Biochemist: The target is an enediyne antibiotic chromoprotein from Pseudonocardiaceae: MTAVFAVAAGITVLSGTSPAVAAVTPSITVDPTTGLAGGDRVAVYGKNFPAGQVIAVIQCNDPGHSPEKLACNLAGYVSEAADATGGFTQKLTVRSSFDGVNLVTGEPLGKIDCTVAPGCTVLAANVEGAPVFAEPVPISFGS

The starting nanobody, numbered sequentially like the target, is: DVQLVESGGGLVQPGGSLRLSCAASESIANVLALAWYRQGPGEQRELVAVIWKGGNTFYADSVKGRFTISRDNAKNMVYLLMSNLRPEDTAVYYCNRLPRRPWGQGTQVTVSS

Modelled complex:
Amino acid sequence: MTAVFAVAAGITVLSGTSPAVAAVTPSITVDPTTGLAGGDRVAVYGKNFPAGQVIAVIQCNDPGHSPEKLACNLAGYVSEAADATGGFTQKLTVRSSFDGVNLVTGEPLGKIDCTVAPGCTVLAANVEGAPVFAEPVPISFGS
Amino acid sequence: DVQLVESGGGLVQPGGSLRLSCAASESIANVLALAWYRQGPGEQRELVAVIWKGGNTFYADSVKGRFTISRDNAKNMVYLLMSNLRPEDTAVYYCNRLPRRPWGQGTQVTVSS
Repeated sequence: MTAVFAVAAGITVLSGTSPAVAAVTPSITVDPTTGLAGGDRVAVYGKNFPAGQVIAVIQCNDPGHSPEKLACNLAGYVSEAADATGGFTQKLTVRSSFDGVNLVTGEPLGKIDCTVAPGCTVLAANVEGAPVFAEPVPISFGS
Repeated sequence: DVQLVESGGGLVQPGGSLRLSCAASESIANVLALAWYRQGPGEQRELVAVIWKGGNTFYADSVKGRFTISRDNAKNMVYLLMSNLRPEDTAVYYCNRLPRRPWGQGTQVTVSS
């Protein structure tokens, strides 16, 4: 009945005063996300990550519903420990194309072209230990 | 946290070889990926090589064909065999997991005639 209790708590919050405590999830913001050119540096702002945990920021393709096809620019990633408030600020150089590698298996997946559909994303996550990740942010290249 | 301790650095002439070692404080058999990095004077630390649990490897273009990463899960060791060394390979070399921020002391490699 866990799902029923969660829905009921949500309805209570919407209907008036509620004792419910707000939940937070890790997230990133990327700026800019459109009009990019290969070699551009984008700002990546993280929030609500566990303090002190090392978070990698990396450009990847969009694998759709096929996580085994996730291909990332391993040569270009950056990483930083989240600060005491759970945040970080990083700069990521993005590429219009790159040699893609699956981060879980190391499988080389060939050249990724971010200028054609389905395009590319920016990810922030760890690869070991308990999963900590943010919703991937789509990016698009101009022309 | 797994502790990783680098060793095997030294002074070597151009064209020479060295093997770096990385000793882990606990089993690496189930560690998904292990890596070598290096940092030259006044430079940012750069990824050199990666080895995944399944045996796939990745090398930076600057070392491809000259360096070989390997892992020995029975001994809890990661190695970097460096061949045909050049002065630009001079750096402190670090072993780590992906992704990791806390760095060990590293091991100095100096390539000089």

Structural biologist: All structures and outcomes here come from computational prediction, with nothing measured in an assay.

Biochemist: What does R100->H do in the binder's CDR3, where arginine only grazes target V54?

Structural biologist: It is predicted to improve binding, so this variant becomes the parent sequence. Histidine also just grazes V54, leaving the gain unexplained.

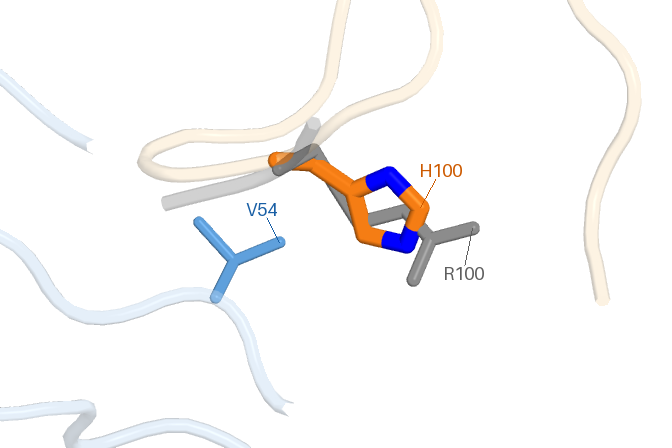
R100->H near target V54, with the old side chain gray, the new one orange and target residues blue. These views use one predicted model apiece and draw its polar contacts as dashes; only those that persist from model to model count as bonds in the text.

Biochemist: And G54->S/H100->R? The binder's G54, in CDR2, has no steady contact, while H100 brushes target V54.

Structural biologist: The pair is computed to be strongly unfavorable and is dropped. Serine hydrogen-bonds to the target's T105 backbone, and arginine makes no lasting contact. Undoing the histidine probably accounts for some of the loss.

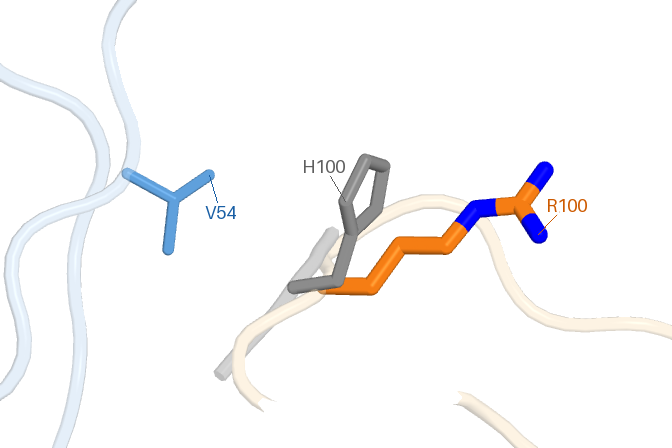
H100->R beside target V54.

Biochemist: What about L32->R/F58->I/L98->I, one mutation per CDR? L32 rests on target V104, F58 on L74, A75 and V101, and L98 on Y77.

Structural biologist: Predicted binding is essentially unchanged, so the parent sequence stays. R32 adds a salt bridge to target E128 and a hydrogen bond to the L103 backbone, I58 loses A75, and I98 gains L74. Gains and losses may cancel.

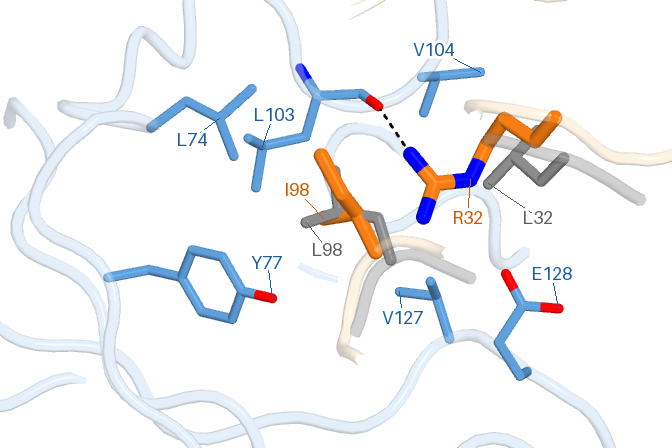
L32->R and L98->I with target L74, Y77, L103, V104 and E128.

Biochemist: R101, in CDR3, lies against target V54. How does R101->Y fare?

Structural biologist: It is predicted to impair binding severely and is discarded. Tyrosine hardly reaches V54, and losing a positive charge may matter against this acidic target.

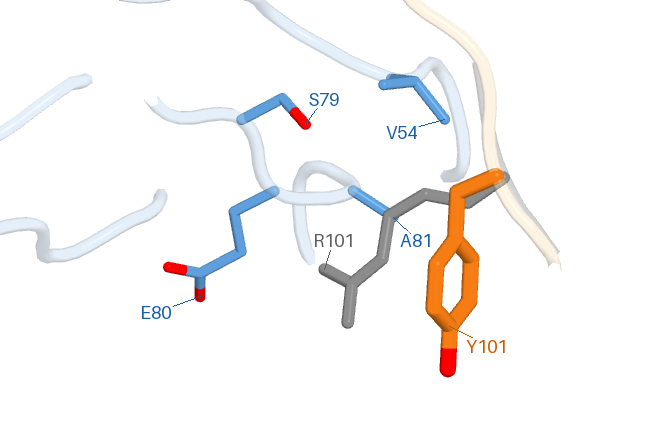
R101->Y with target V54, S79, E80 and A81.

Biochemist: In CDR2, N56 hydrogen-bonds to the target's T105 backbone and contacts G106. What happens with N56->Q?

Structural biologist: That is computed to be unfavorable, so asparagine stays. Glutamine touches both residues but loses the hydrogen bond, probably because its extra methylene misplaces the amide.

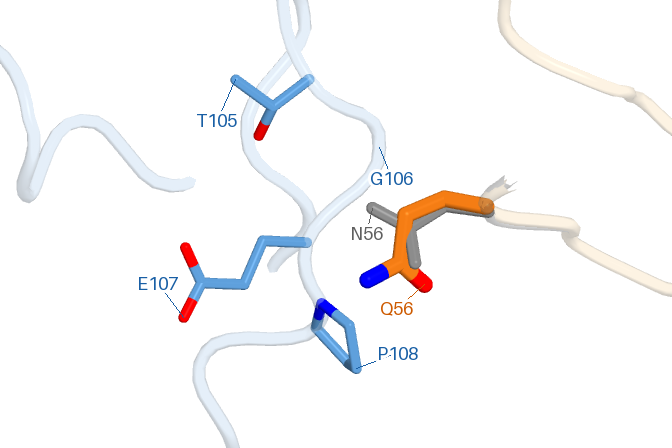
N56->Q beside target T105 through P108.

Biochemist: Take L32->R/W52->L/N56->S. Besides those L32 and N56 contacts, CDR2's W52 covers target L74, V101, T105 and G106 and hydrogen-bonds to the L103 backbone.

Structural biologist: This is predicted to impair binding greatly and is set aside. No reliable complex emerges. Losing the broad indole is a plausible cause, though no mutation is isolated.

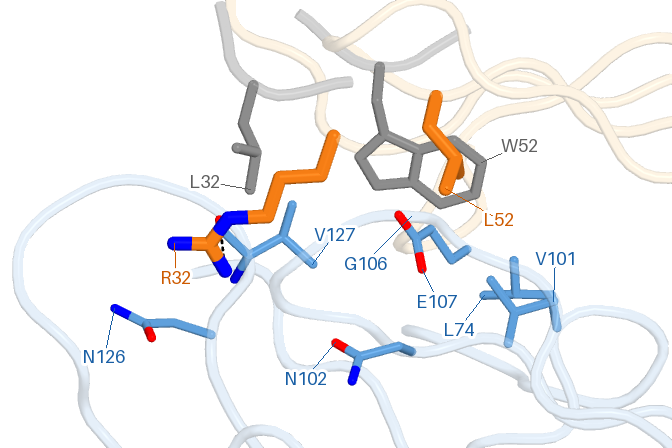
W52->L and L32->R with target L74, V101, G106 and V127.

Biochemist: What does P99->F do? This CDR3 proline sits against target A56 and Y77.

Structural biologist: It is computed to be favorable and enters the parent sequence. Phenylalanine also reaches target L74 and V127, and its backbone hydrogen-bonds to S79. Binder H100 gains a hydrogen bond to target E128, while L98 leaves Y77. Replacing rigid proline may let the loop settle differently.

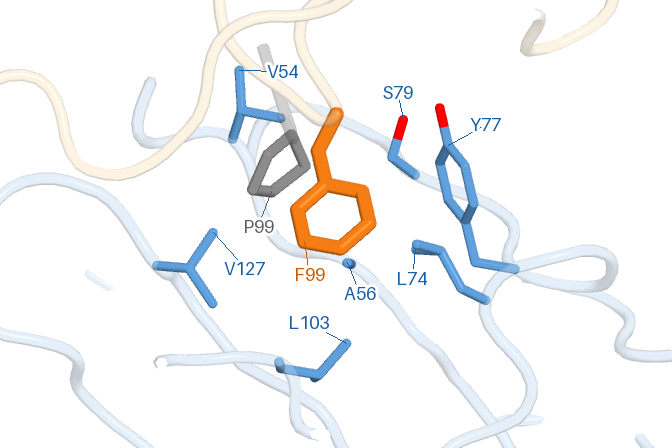
P99->F among target A56, L74, Y77, S79 and V127.

Biochemist: And L98->K/F99->Y/R101->N? L98 touches target L74, F99 has the contacts just described, and R101 skims S79 and E80.

Structural biologist: The combination is computed to be highly unfavorable and is not kept. The binder shifts: K98 holds no steady contact, Y99 retains only target V127, N101 grazes E128, and L32 leaves V104. Lysine may suit the hydrophobic patch poorly, but the effects are inseparable.

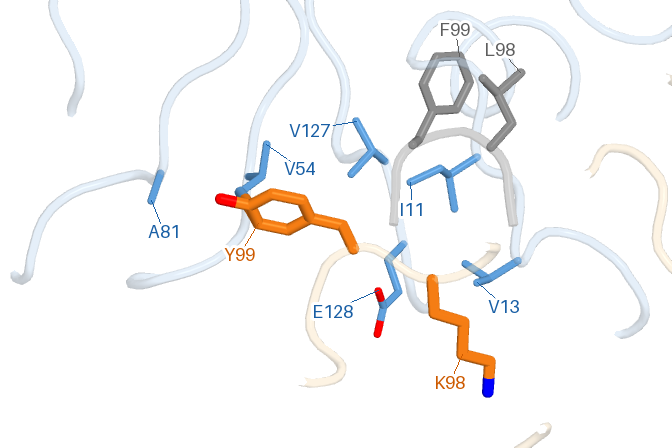
F99->Y and L98->K near target V54, V127 and E128, with the old binder overlaid on the new pose.

Biochemist: In CDR3, R97 forms a salt bridge with target E128, and L98 touches L74. What about R97->F/L98->V?

Structural biologist: It is predicted to impair binding sharply, so both originals stay. Neither replacement holds a contact, and the hydrogen bonds from F99 to target S79 and H100 to E128 vanish, suggesting a wider disturbance of the loop.

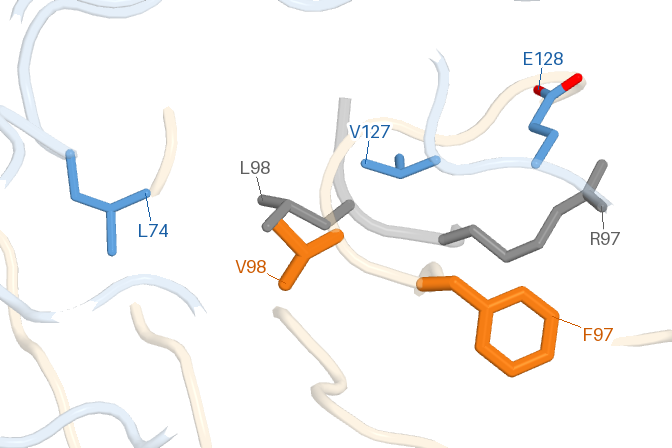
L98->V and R97->F with target L74, V127 and E128.

Biochemist: What does L98->Y do to that leucine's contact with target L74?

Structural biologist: The variant is computed to be very unfavorable and is dropped. Tyrosine contacts target L74 and Y77 and hydrogen-bonds to the L74 backbone, but binder F99 loses L74 and F58 loses A75. In this setting, the ring may gain contacts at its neighbors' expense.

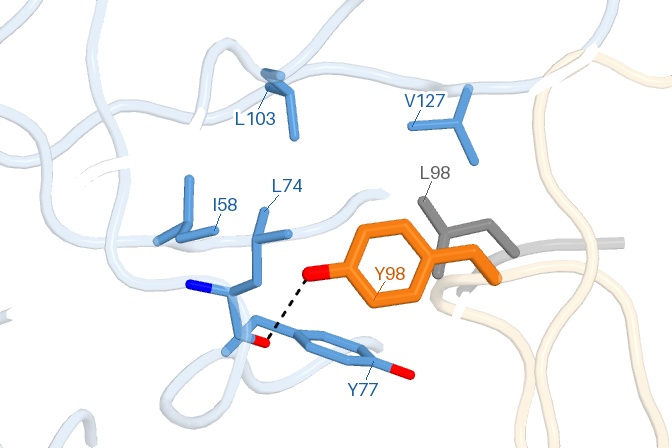
L98->Y among target I58, L74, Y77, L103 and V127.

Biochemist: V50, in CDR2, scarcely touches target L74. How does V50->Y do?

Structural biologist: It is predicted to impair binding drastically, so valine remains. No dependable binding mode appears, perhaps because there is no room for the ring.

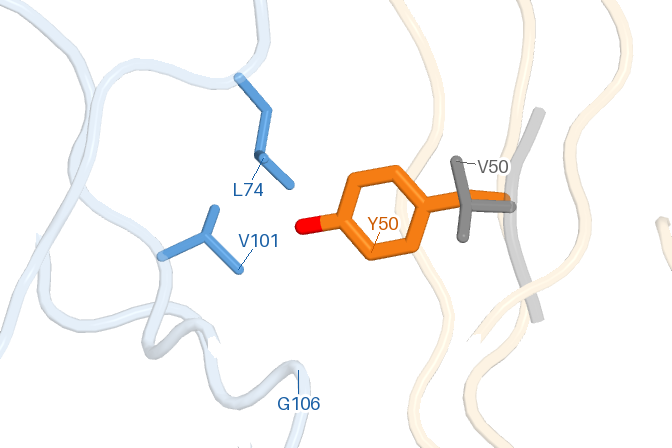
V50->Y near target L74, V101 and G106.

Biochemist: Consider W52->Y/R97->Y/H100->F. W52 spans target L74 and the loop around T105, while R97 and H100 both engage E128.

Structural biologist: That is computed to be strongly unfavorable and is discarded. The placement becomes uncertain, plausibly because two regions of the interface are disrupted together.

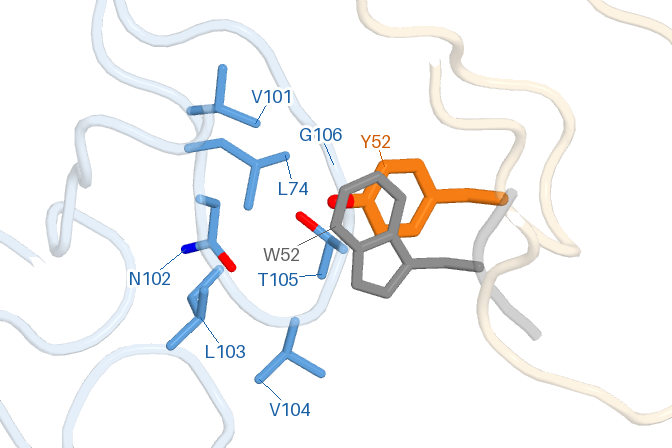
W52->Y with target L74 and V101 through G106.

Biochemist: And W52->N alone, replacing the indole on that same target loop?

Structural biologist: It is predicted to impair binding heavily, again without a trustworthy complex, so tryptophan stays. This isolates W52, whose broad surface and hydrogen-bond donor probably anchor the binder.

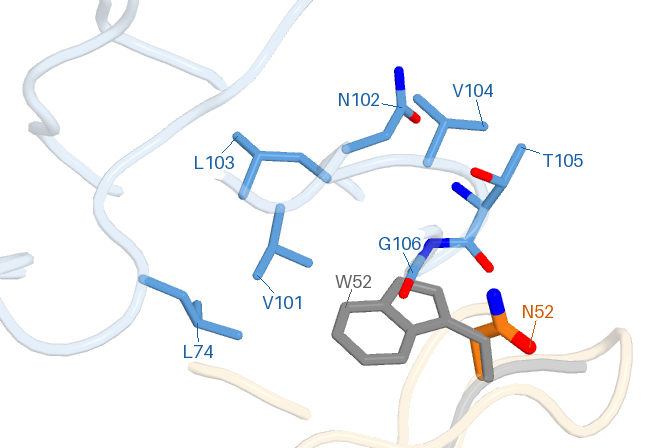
W52->N with target L74 and V101 through G106, overlaid on the parent sequence's pose.

Biochemist: What about R97->K, at the salt bridge to target E128?

Structural biologist: It is computed to be roughly neutral, and arginine is retained. Lysine makes no steady contact, so the bridge itself seems dispensable, although positive charge could still matter.

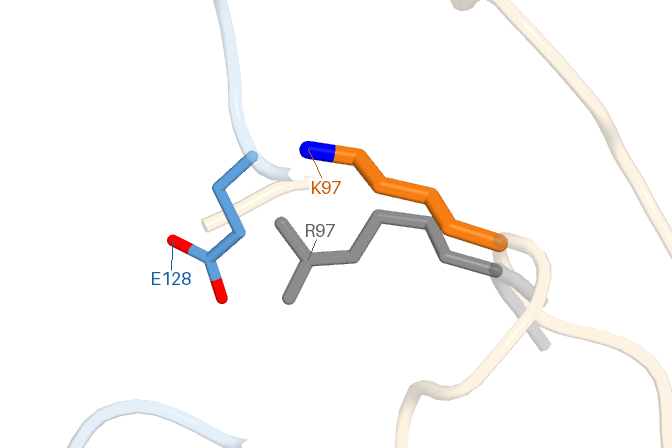
R97->K near target E128.

Biochemist: How does L32->N/F58->Y fare? L32 leans on target V104, and F58 on L74 and A75.

Structural biologist: The pair is predicted to improve binding, and both join the parent sequence. N32 hydrogen-bonds to the target's V104 backbone and Y58 keeps L74, while R97 and H100 lose their polar links to E128. The new bond may help, but neither mutation can be credited alone.

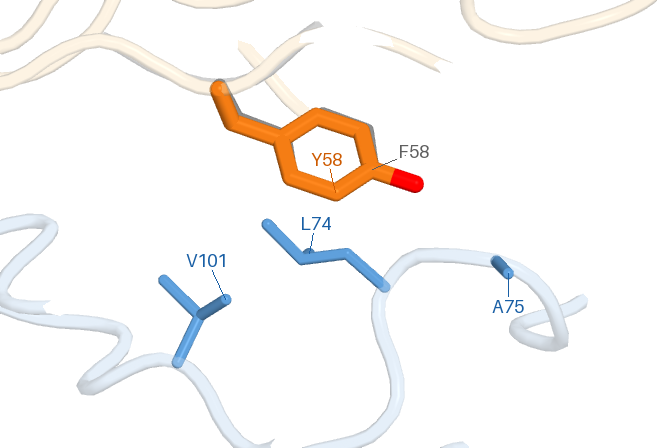
F58->Y with target L74, A75 and V101.

Biochemist: Binder F99 now contacts target A56, I58, L74, Y77, L103 and V127, with its backbone bonded to S79. What does F99->D do?

Structural biologist: Predicted binding is about the same, and phenylalanine stays. Aspartate keeps Y77 and V127 and hydrogen-bonds to S79. That polar contact may offset the lost packing, so a ring is apparently not essential.

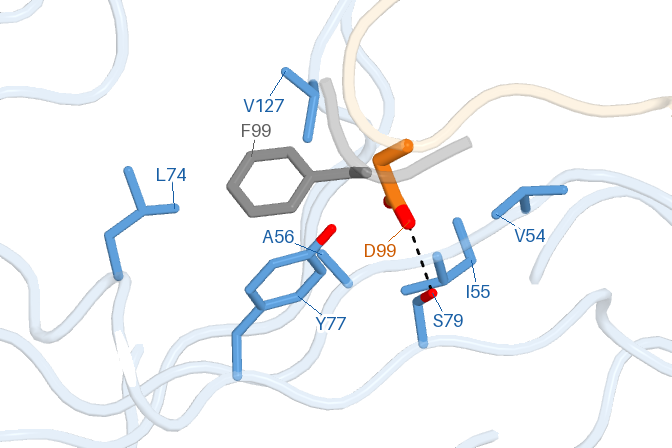
F99->D with target A56, L74, Y77, S79 and V127.

Biochemist: And L98->Y in this parent sequence, where leucine only brushes target L74?

Structural biologist: It is again computed to be highly unfavorable and is left out. Tyrosine makes the same contacts as before, and framework Y37 and L47 gain packing on target Y77 and A75. However, F99 loses L74 and binder D61 approaches target D99, so charge repulsion may contribute.

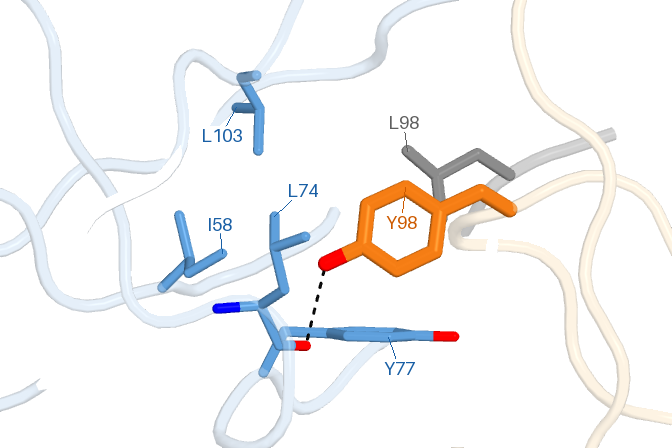
L98->Y with target I58, L74, Y77 and L103.

Biochemist: What about A33->R/G54->N/L98->Y? Binder A33, in CDR1, and G54 have no steady contacts, and L98 brushes target L74.

Structural biologist: Together they are predicted to improve binding, and all are kept. R33 hydrogen-bonds to the target's L103 backbone and N54 to the T105 backbone. Y98 brings the same gains and losses as in the previous variant, including D61 near target D99. The two added mutations therefore appear to outweigh its cost, though their shares are unknown.

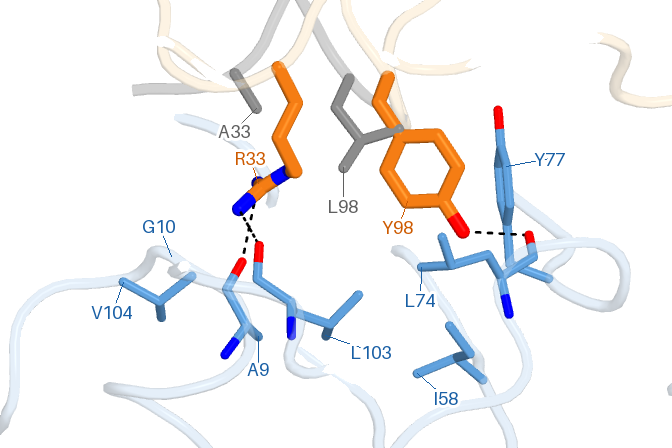
L98->Y and A33->R with target I58, L74, Y77, L103 and V104.

Biochemist: Which design comes out best overall?

Structural biologist: That variant, which has a confidently modelled interface and is predicted to bind far better than the starting nanobody: DVQLVESGGGLVQPGGSLRLSCAASESIANVNRLAWYRQGPGEQRELVAVIWKNGNTYYADSVKGRFTISRDNAKNMVYLLMSNLRPEDTAVYYCNRYFHRPWGQGTQVTVSS

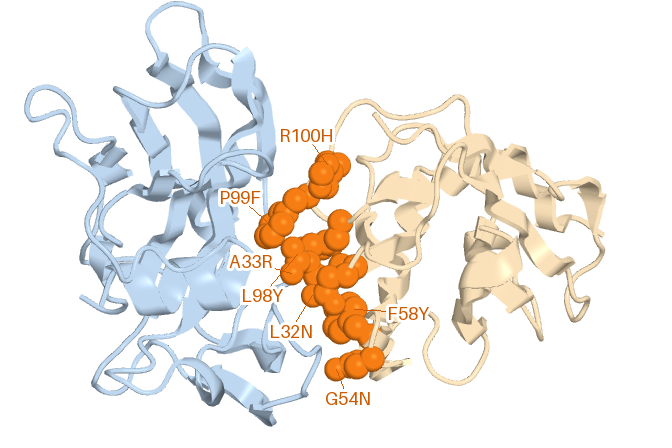
The final complex, with the target pale blue, the binder pale orange and side chains that differ from the start as orange spheres.

Biochemist: So what does this target want from a binder?

Structural biologist: The predictions favor hydrogen bonds to the exposed backbone of target L103, V104 and T105. Binder W52 anchors this region and N56 has the length to bond there, joined by N32, R33 and N54, whose individual value is unresolved.

They also favor covering target L74 and Y77, here with Y37, L47, Y58 and CDR3. Position 99 does better with phenylalanine than proline and tolerates aspartate, while position 100 prefers histidine to arginine. Position 97 accepts arginine or lysine without needing the bridge to target E128.

Avoid replacing W52, lengthening N56, or putting tyrosine at 50 or 101. Avoid Y98 on its own too: despite its extra contacts, it is favored only alongside R33 and N54.